The target is a fungal rhodanese domain-containing protein.

Target sequence: MAQGEQVDGKTFTLIDVREKDEFKDGTIPKAYNVPTSLGPAIWTNADEDTDGMFEDTFGFEKPERNSPLLFYCKAGVRSAMMAKYVANQLGYTDVWEYPGSYMEWVEKSKEKV

Starting minibinder sequence: MNPEERVLARYIVPFLREYVSLLMRQKAKPFFEALEEFSRRQGKSPKYVMRVIYKVAKEIMNQ

Structure prediction before any mutation:
Amino acid sequence: MAQGEQVDGKTFTLIDVREKDEFKDGTIPKAYNVPTSLGPAIWTNADEDTDGMFEDTFGFEKPERNSPLLFYCKAGVRSAMMAKYVANQLGYTDVWEYPGSYMEWVEKSKEKV
Amino acid sequence: MNPEERVLARYIVPFLREYVSLLMRQKAKPFFEALEEFSRRQGKSPKYVMRVIYKVAKEIMNQ
Repeated sequence: MAQGEQVDGKTFTLIDVREKDEFKDGTIPKAYNVPTSLGPAIWTNADEDTDGMFEDTFGFEKPERNSPLLFYCKAGVRSAMMAKYVANQLGYTDVWEYPGSYMEWVEKSKEKV
Repeated sequence: MNPEERVLARYIVPFLREYVSLLMRQKAKPFFEALEEFSRRQGKSPKYVMRVIYKVAKEIMNQ
């Protein structure tokens, strides 16, 4: 079972990059929603005023550059792109992706329930 | 959002839809060039446009 913020003894900020309506229909527990349609424009603007905009928009503080981040989407494509963007363009140094994403999590959650 | 911002918001949604993928494909320079050009056409600074983008995004996330 994926434990949102815990992988291999490390606490991750779990980010769901699916669109808002997908997120409302079901999520991995403790995930924050940063849709690919909105996130890159808001996240890219890195001055102090835009840090407040990030939190106001997405409901959590913009992570520090060294914070462990774990990205997922429905099937792993959007989250891989978002992870590469955040790592390569925004300077985040501890960026991971969940390749099986929400589809795999749902399948494995059925095995535990 | 005031009426002026609401008018701009109508153009912001298509702009994001067309151009946000540039950031996702690691093409930030073309994205910011497009943002500057869009802002110029609207008679606004890029900073002003970004503020309205924020308001649009906040509305979407609060639905």

All structures and binding effects described here are computed, and none has been measured.

The first candidate combines L23R and A57R, and predicted affinity falls sharply. In the starting design, L23 on helix 1 lies against target P40 and Y85, while A57 on helix 3 meets target L38 and I42. The variant has no reliable pose, but long, charged side chains seem a poor match for these hydrophobic spots.

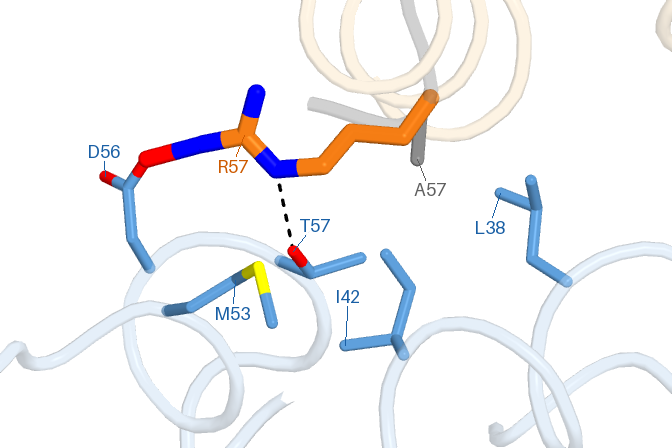
A57R near target L38, I42 and T57, with the old side chain gray, the new one orange and target residues blue. These views use one predicted model apiece and draw its polar contacts as dashes; the text counts only contacts that most of the models share.

I60M, on helix 3, leaves predicted binding essentially unchanged. Methionine rests on target L38 just as isoleucine does, so the position seems to accept either hydrophobic shape. The starting sequence remains the working design.

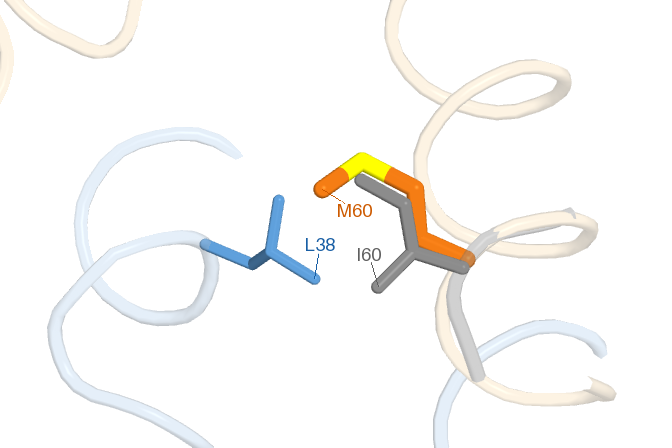
I60M beside target L38.

With A57M and I60R together, the binder is predicted to bind much more weakly. Both original residues touch target L38, and the variant cannot be placed with confidence. Crowding at 57 or charge at 60 could be responsible.

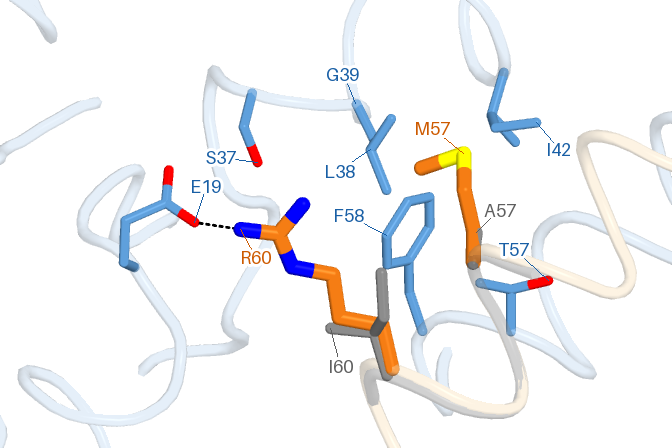
A57M and I60R with target L38, I42 and their neighbors.

Next come L16M and M24V on helix 1, and predicted affinity rises substantially. L16 only grazes target S37 and A41, whereas methionine settles against A41. M24 reaches target T36, P40, M81 and M82, and the shorter valine keeps just M81. Meanwhile, binder Y19 and F31 gain contact with target P40, and F31 with A41 too, although binder Q26 slips away from target N88 and Q89. Perhaps less bulk at 24 lets the aromatic rings seat better, but the edits are not tested separately. Both enter the working design.

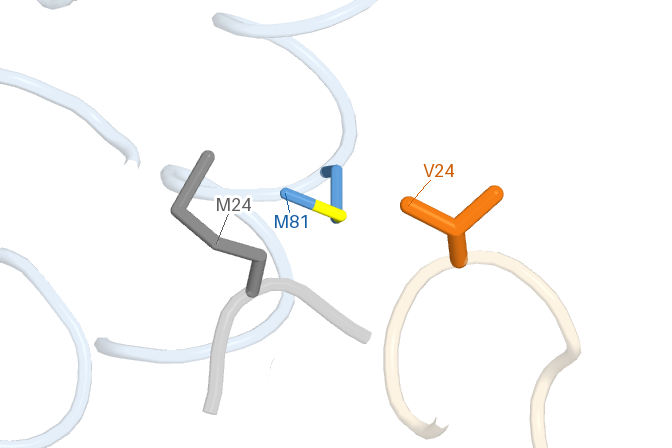
M24V beside target M81, with the old binder superimposed on the new pose.

The pairing of L23F with I53S is predicted to be very harmful. Phenylalanine keeps target Y85 and reaches Q89, but gives up the leucine's contact with P40. On helix 3, serine scarcely reaches target A41, which isoleucine leans on. Either loss of hydrophobic packing could matter.

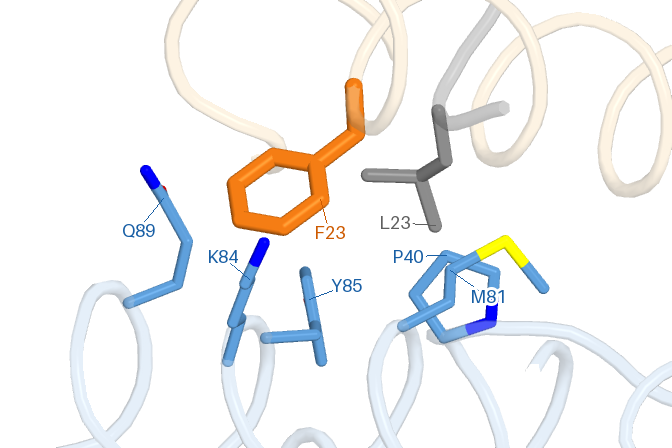
L23F among target P40, M81, Y85 and Q89.

A candidate carrying V20S and I60Y is expected to be a much weaker binder. Serine on helix 1 trades the valine's contact with target P40 for S37, and binder Y19 and F31 also leave P40. Tyrosine keeps target L38 and adds hydrogen bonds to target E19 and the K20 backbone. Those bonds apparently cannot make up for the disturbed packing around the proline.

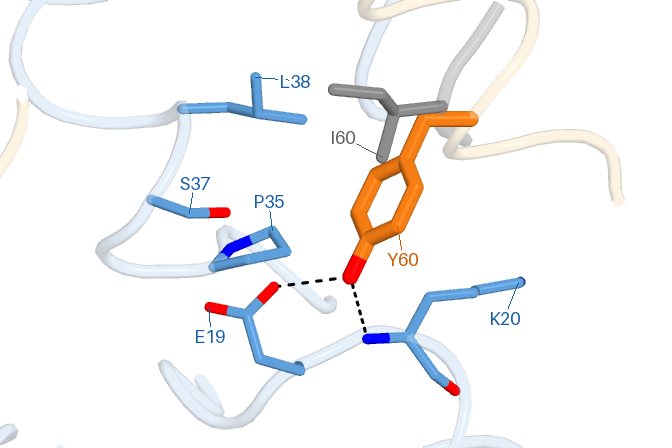
I60Y near target E19, K20 and L38.

For M50Y with Y54K, both on helix 3, predicted binding is reduced. M50 is only loosely engaged, and tyrosine there contacts target A41 and N45, hydrogen bonding to the A41 backbone. Y54, however, lies against target I42, T50, M53 and F54 and hydrogen bonds to the I42 backbone, while lysine retains only M53. Removing the ring from this largely hydrophobic patch probably outweighs the gains at 50.

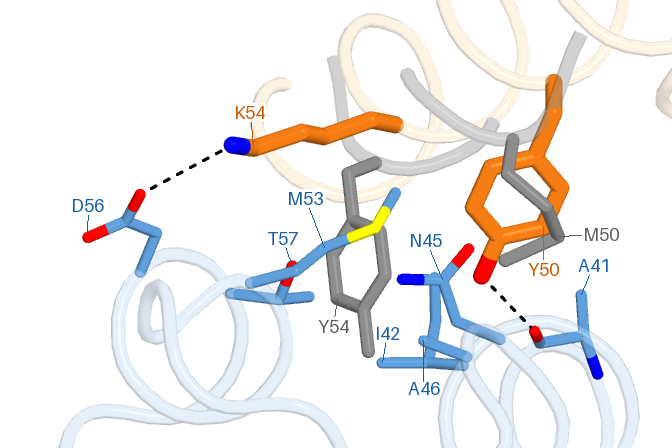
M50Y and Y54K with target A41, I42, N45 and M53.

When V20S is combined with Y54N, predicted affinity drops steeply. Serine again abandons target P40, as does binder F31. Asparagine still reaches target I42 and M53, but loses T50, F54 and the backbone hydrogen bond. Small polar groups seem unable to replace the packing, though the blame cannot be divided.

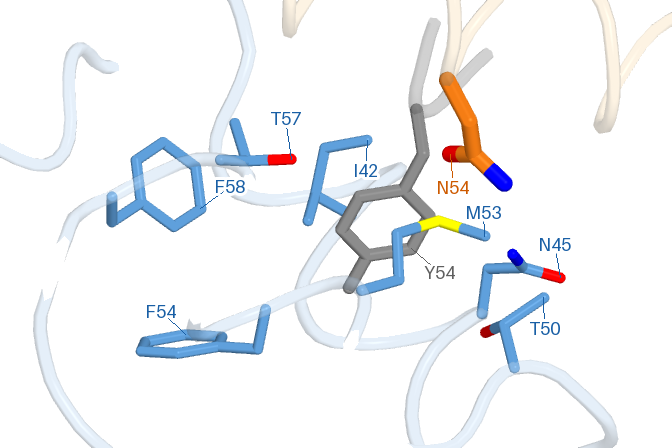
Y54N near target I42, T50, M53 and F54.

Y54W on its own is predicted to bind more tightly. Tryptophan keeps target I42, M53 and F54 and touches D49 instead of T50, without the tyrosine's hydrogen bond. The binder's terminal Q63 gains a backbone hydrogen bond to target K24, while V24, F31 and I53 each lose some packing. The broader ring plausibly covers the hydrophobic patch better, and W54 joins the working design.

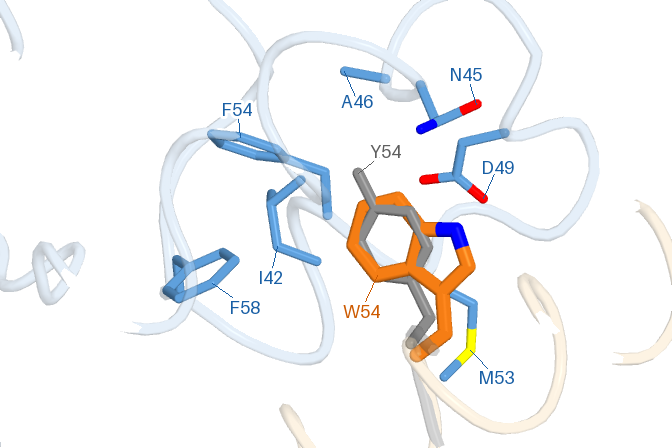
Y54W with target I42, D49, M53 and F54.

Making I53L and K58V on helix 3 greatly reduces predicted binding. Leucine meets target A41 more closely than isoleucine now does, but valine cannot reproduce the salt bridge from K58 to target D56 and merely brushes T57. The pose also shifts, so the lost charge pair is a likely cause without being an isolated one.

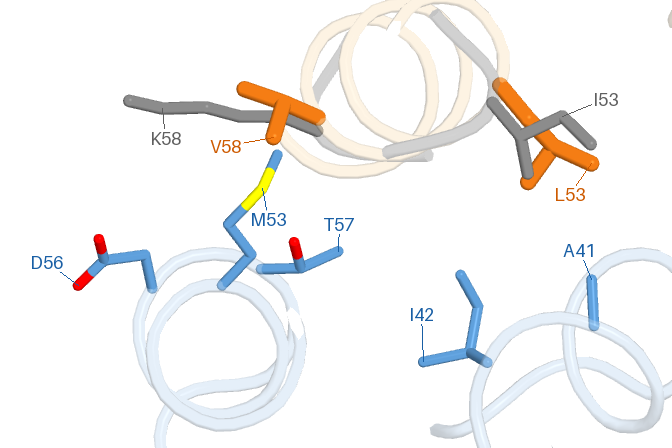
I53L and K58V near target A41, I42, D56 and T57.

The candidate with Y19K and I53S is predicted to bind far more weakly. In the working design, Y19 on helix 1 covers target P40, and I53 sits lightly by target A41 and I42. No dependable pose emerges for the variant. Aromatic rings pair well with proline, so losing the tyrosine may matter, although I53S also appears in an earlier unfavorable pair.

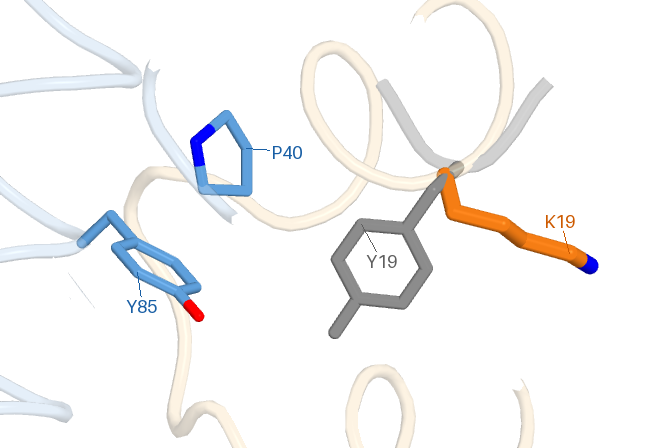
Y19K by target P40 and Y85, with the variant superimposed on the earlier design's pose.

Q26G plus W54F lowers predicted affinity. Loop position 26 makes no lasting target contact with either residue. Phenylalanine keeps target I42, M53 and F54 and swaps D49 for T50, while binder I60 loses target L38 and Q63 loses its hydrogen bond. The smaller ring may fill the site less well, or glycine may loosen the loop.

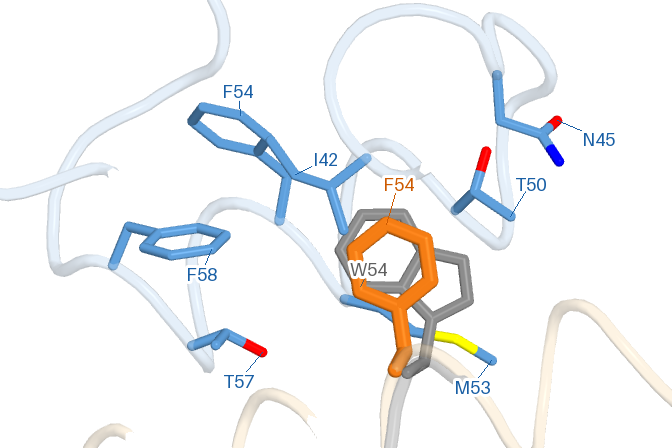
W54F among target I42, T50, M53 and F54.

M16Q with W54V is expected to give a far weaker binder. Glutamine, like the methionine in the working design, only skims target S37, L38 and A41. Valine holds on to target M53 but loses I42, D49 and F54, again suggesting that position 54 needs a large ring.

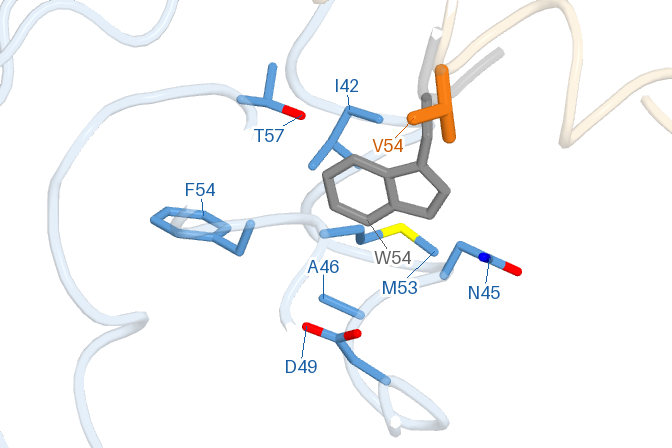
W54V near target I42, D49, M53 and F54.

The single edit Y19F is predicted to be strongly harmful. It removes only the hydroxyl from the ring lying on target P40, yet the complex can no longer be modelled with confidence. Tyrosine itself seems to matter here, for reasons its contacts do not reveal.

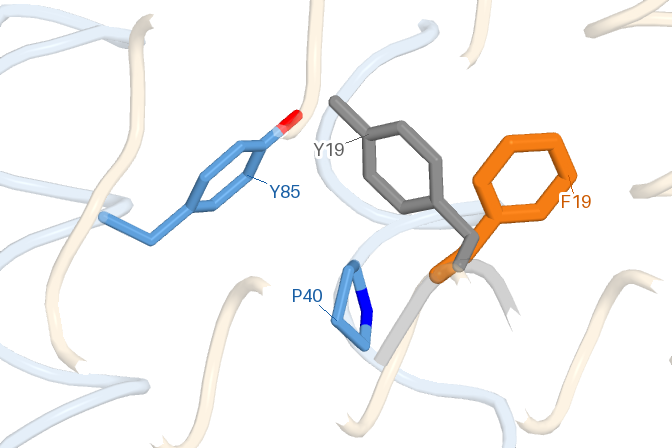
Y19F beside target P40 and Y85.

With M16L and F32L, predicted binding is improved. Position 16 returns to its starting leucine and remains on the fringe of target S37, L38 and A41. On helix 2, F32 has no persistent contact, whereas leucine rests on target T44. Binder V20, V24 and F31 also regain target S37, M81 and P40, respectively, though M61 leaves L38. The smaller residue at 32 may let the helices settle, but the credit belongs to the pair, and both edits are kept.

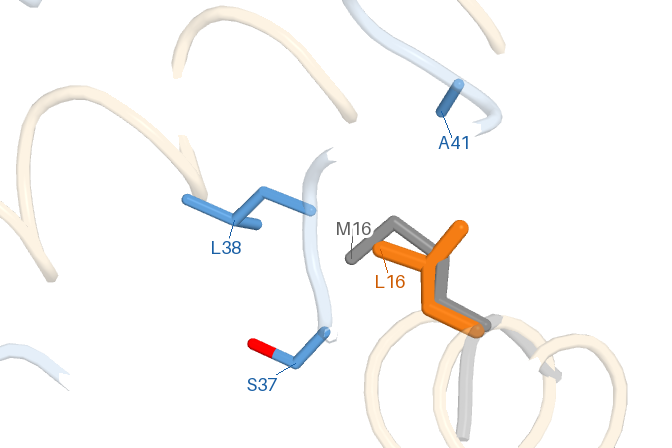
M16L near target S37, L38 and A41.

Introducing W54H and M61K makes predicted affinity fall a long way. Histidine keeps target M53 and hydrogen bonds to D56, but loses I42, D49 and F54. At the end of helix 3, lysine preserves the backbone hydrogen bond to target K20, bonds to N33 and touches P35 and L38, yet gives up the methionine's packing on T57 and F58. New polar bonds again seem a poor exchange for hydrophobic contact.

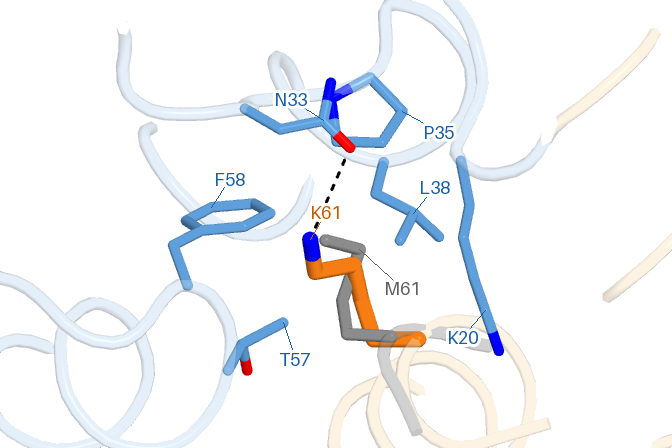
M61K among target K20, N33, P35, L38, T57 and F58.

The best design overall carries M24V, F32L and Y54W. It has a confidently modelled interface and is predicted to bind much more tightly than the start.

Final sequence: MNPEERVLARYIVPFLREYVSLLVRQKAKPFLEALEEFSRRQGKSPKYVMRVIWKVAKEIMNQ

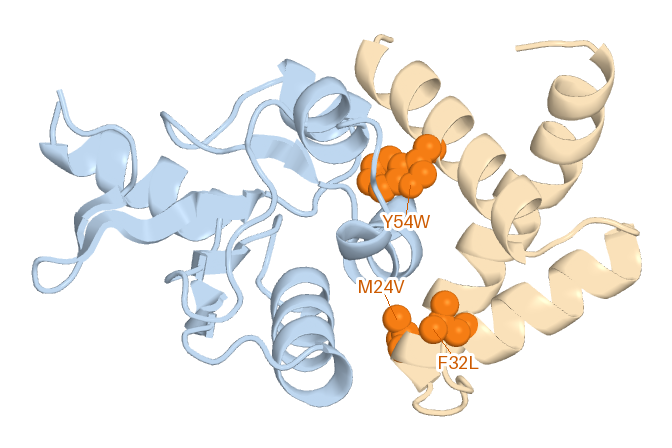
The final complex, with the target pale blue, the binder pale orange and side chains that differ from the start as orange spheres.

The predictions favor a binder that surrounds target P40 with Y19, V20, L23 and F31, with tyrosine specifically at 19. Compact hydrophobic residues at 24 and 32 suit target M81 and T44. On helix 3, they favor tryptophan at 54 against target I42, M53 and F54, a small residue at 57 and isoleucine or methionine at 60 against target L38. They also support keeping K58 paired with target D56 and M61 against target P35, T57 and F58. Although much of the evidence comes from paired edits, the predictions argue against shrinking the ring at 54, adding bulk at 57, or putting polar or charged groups at 20, 23, 53 and 61, even where new hydrogen bonds form.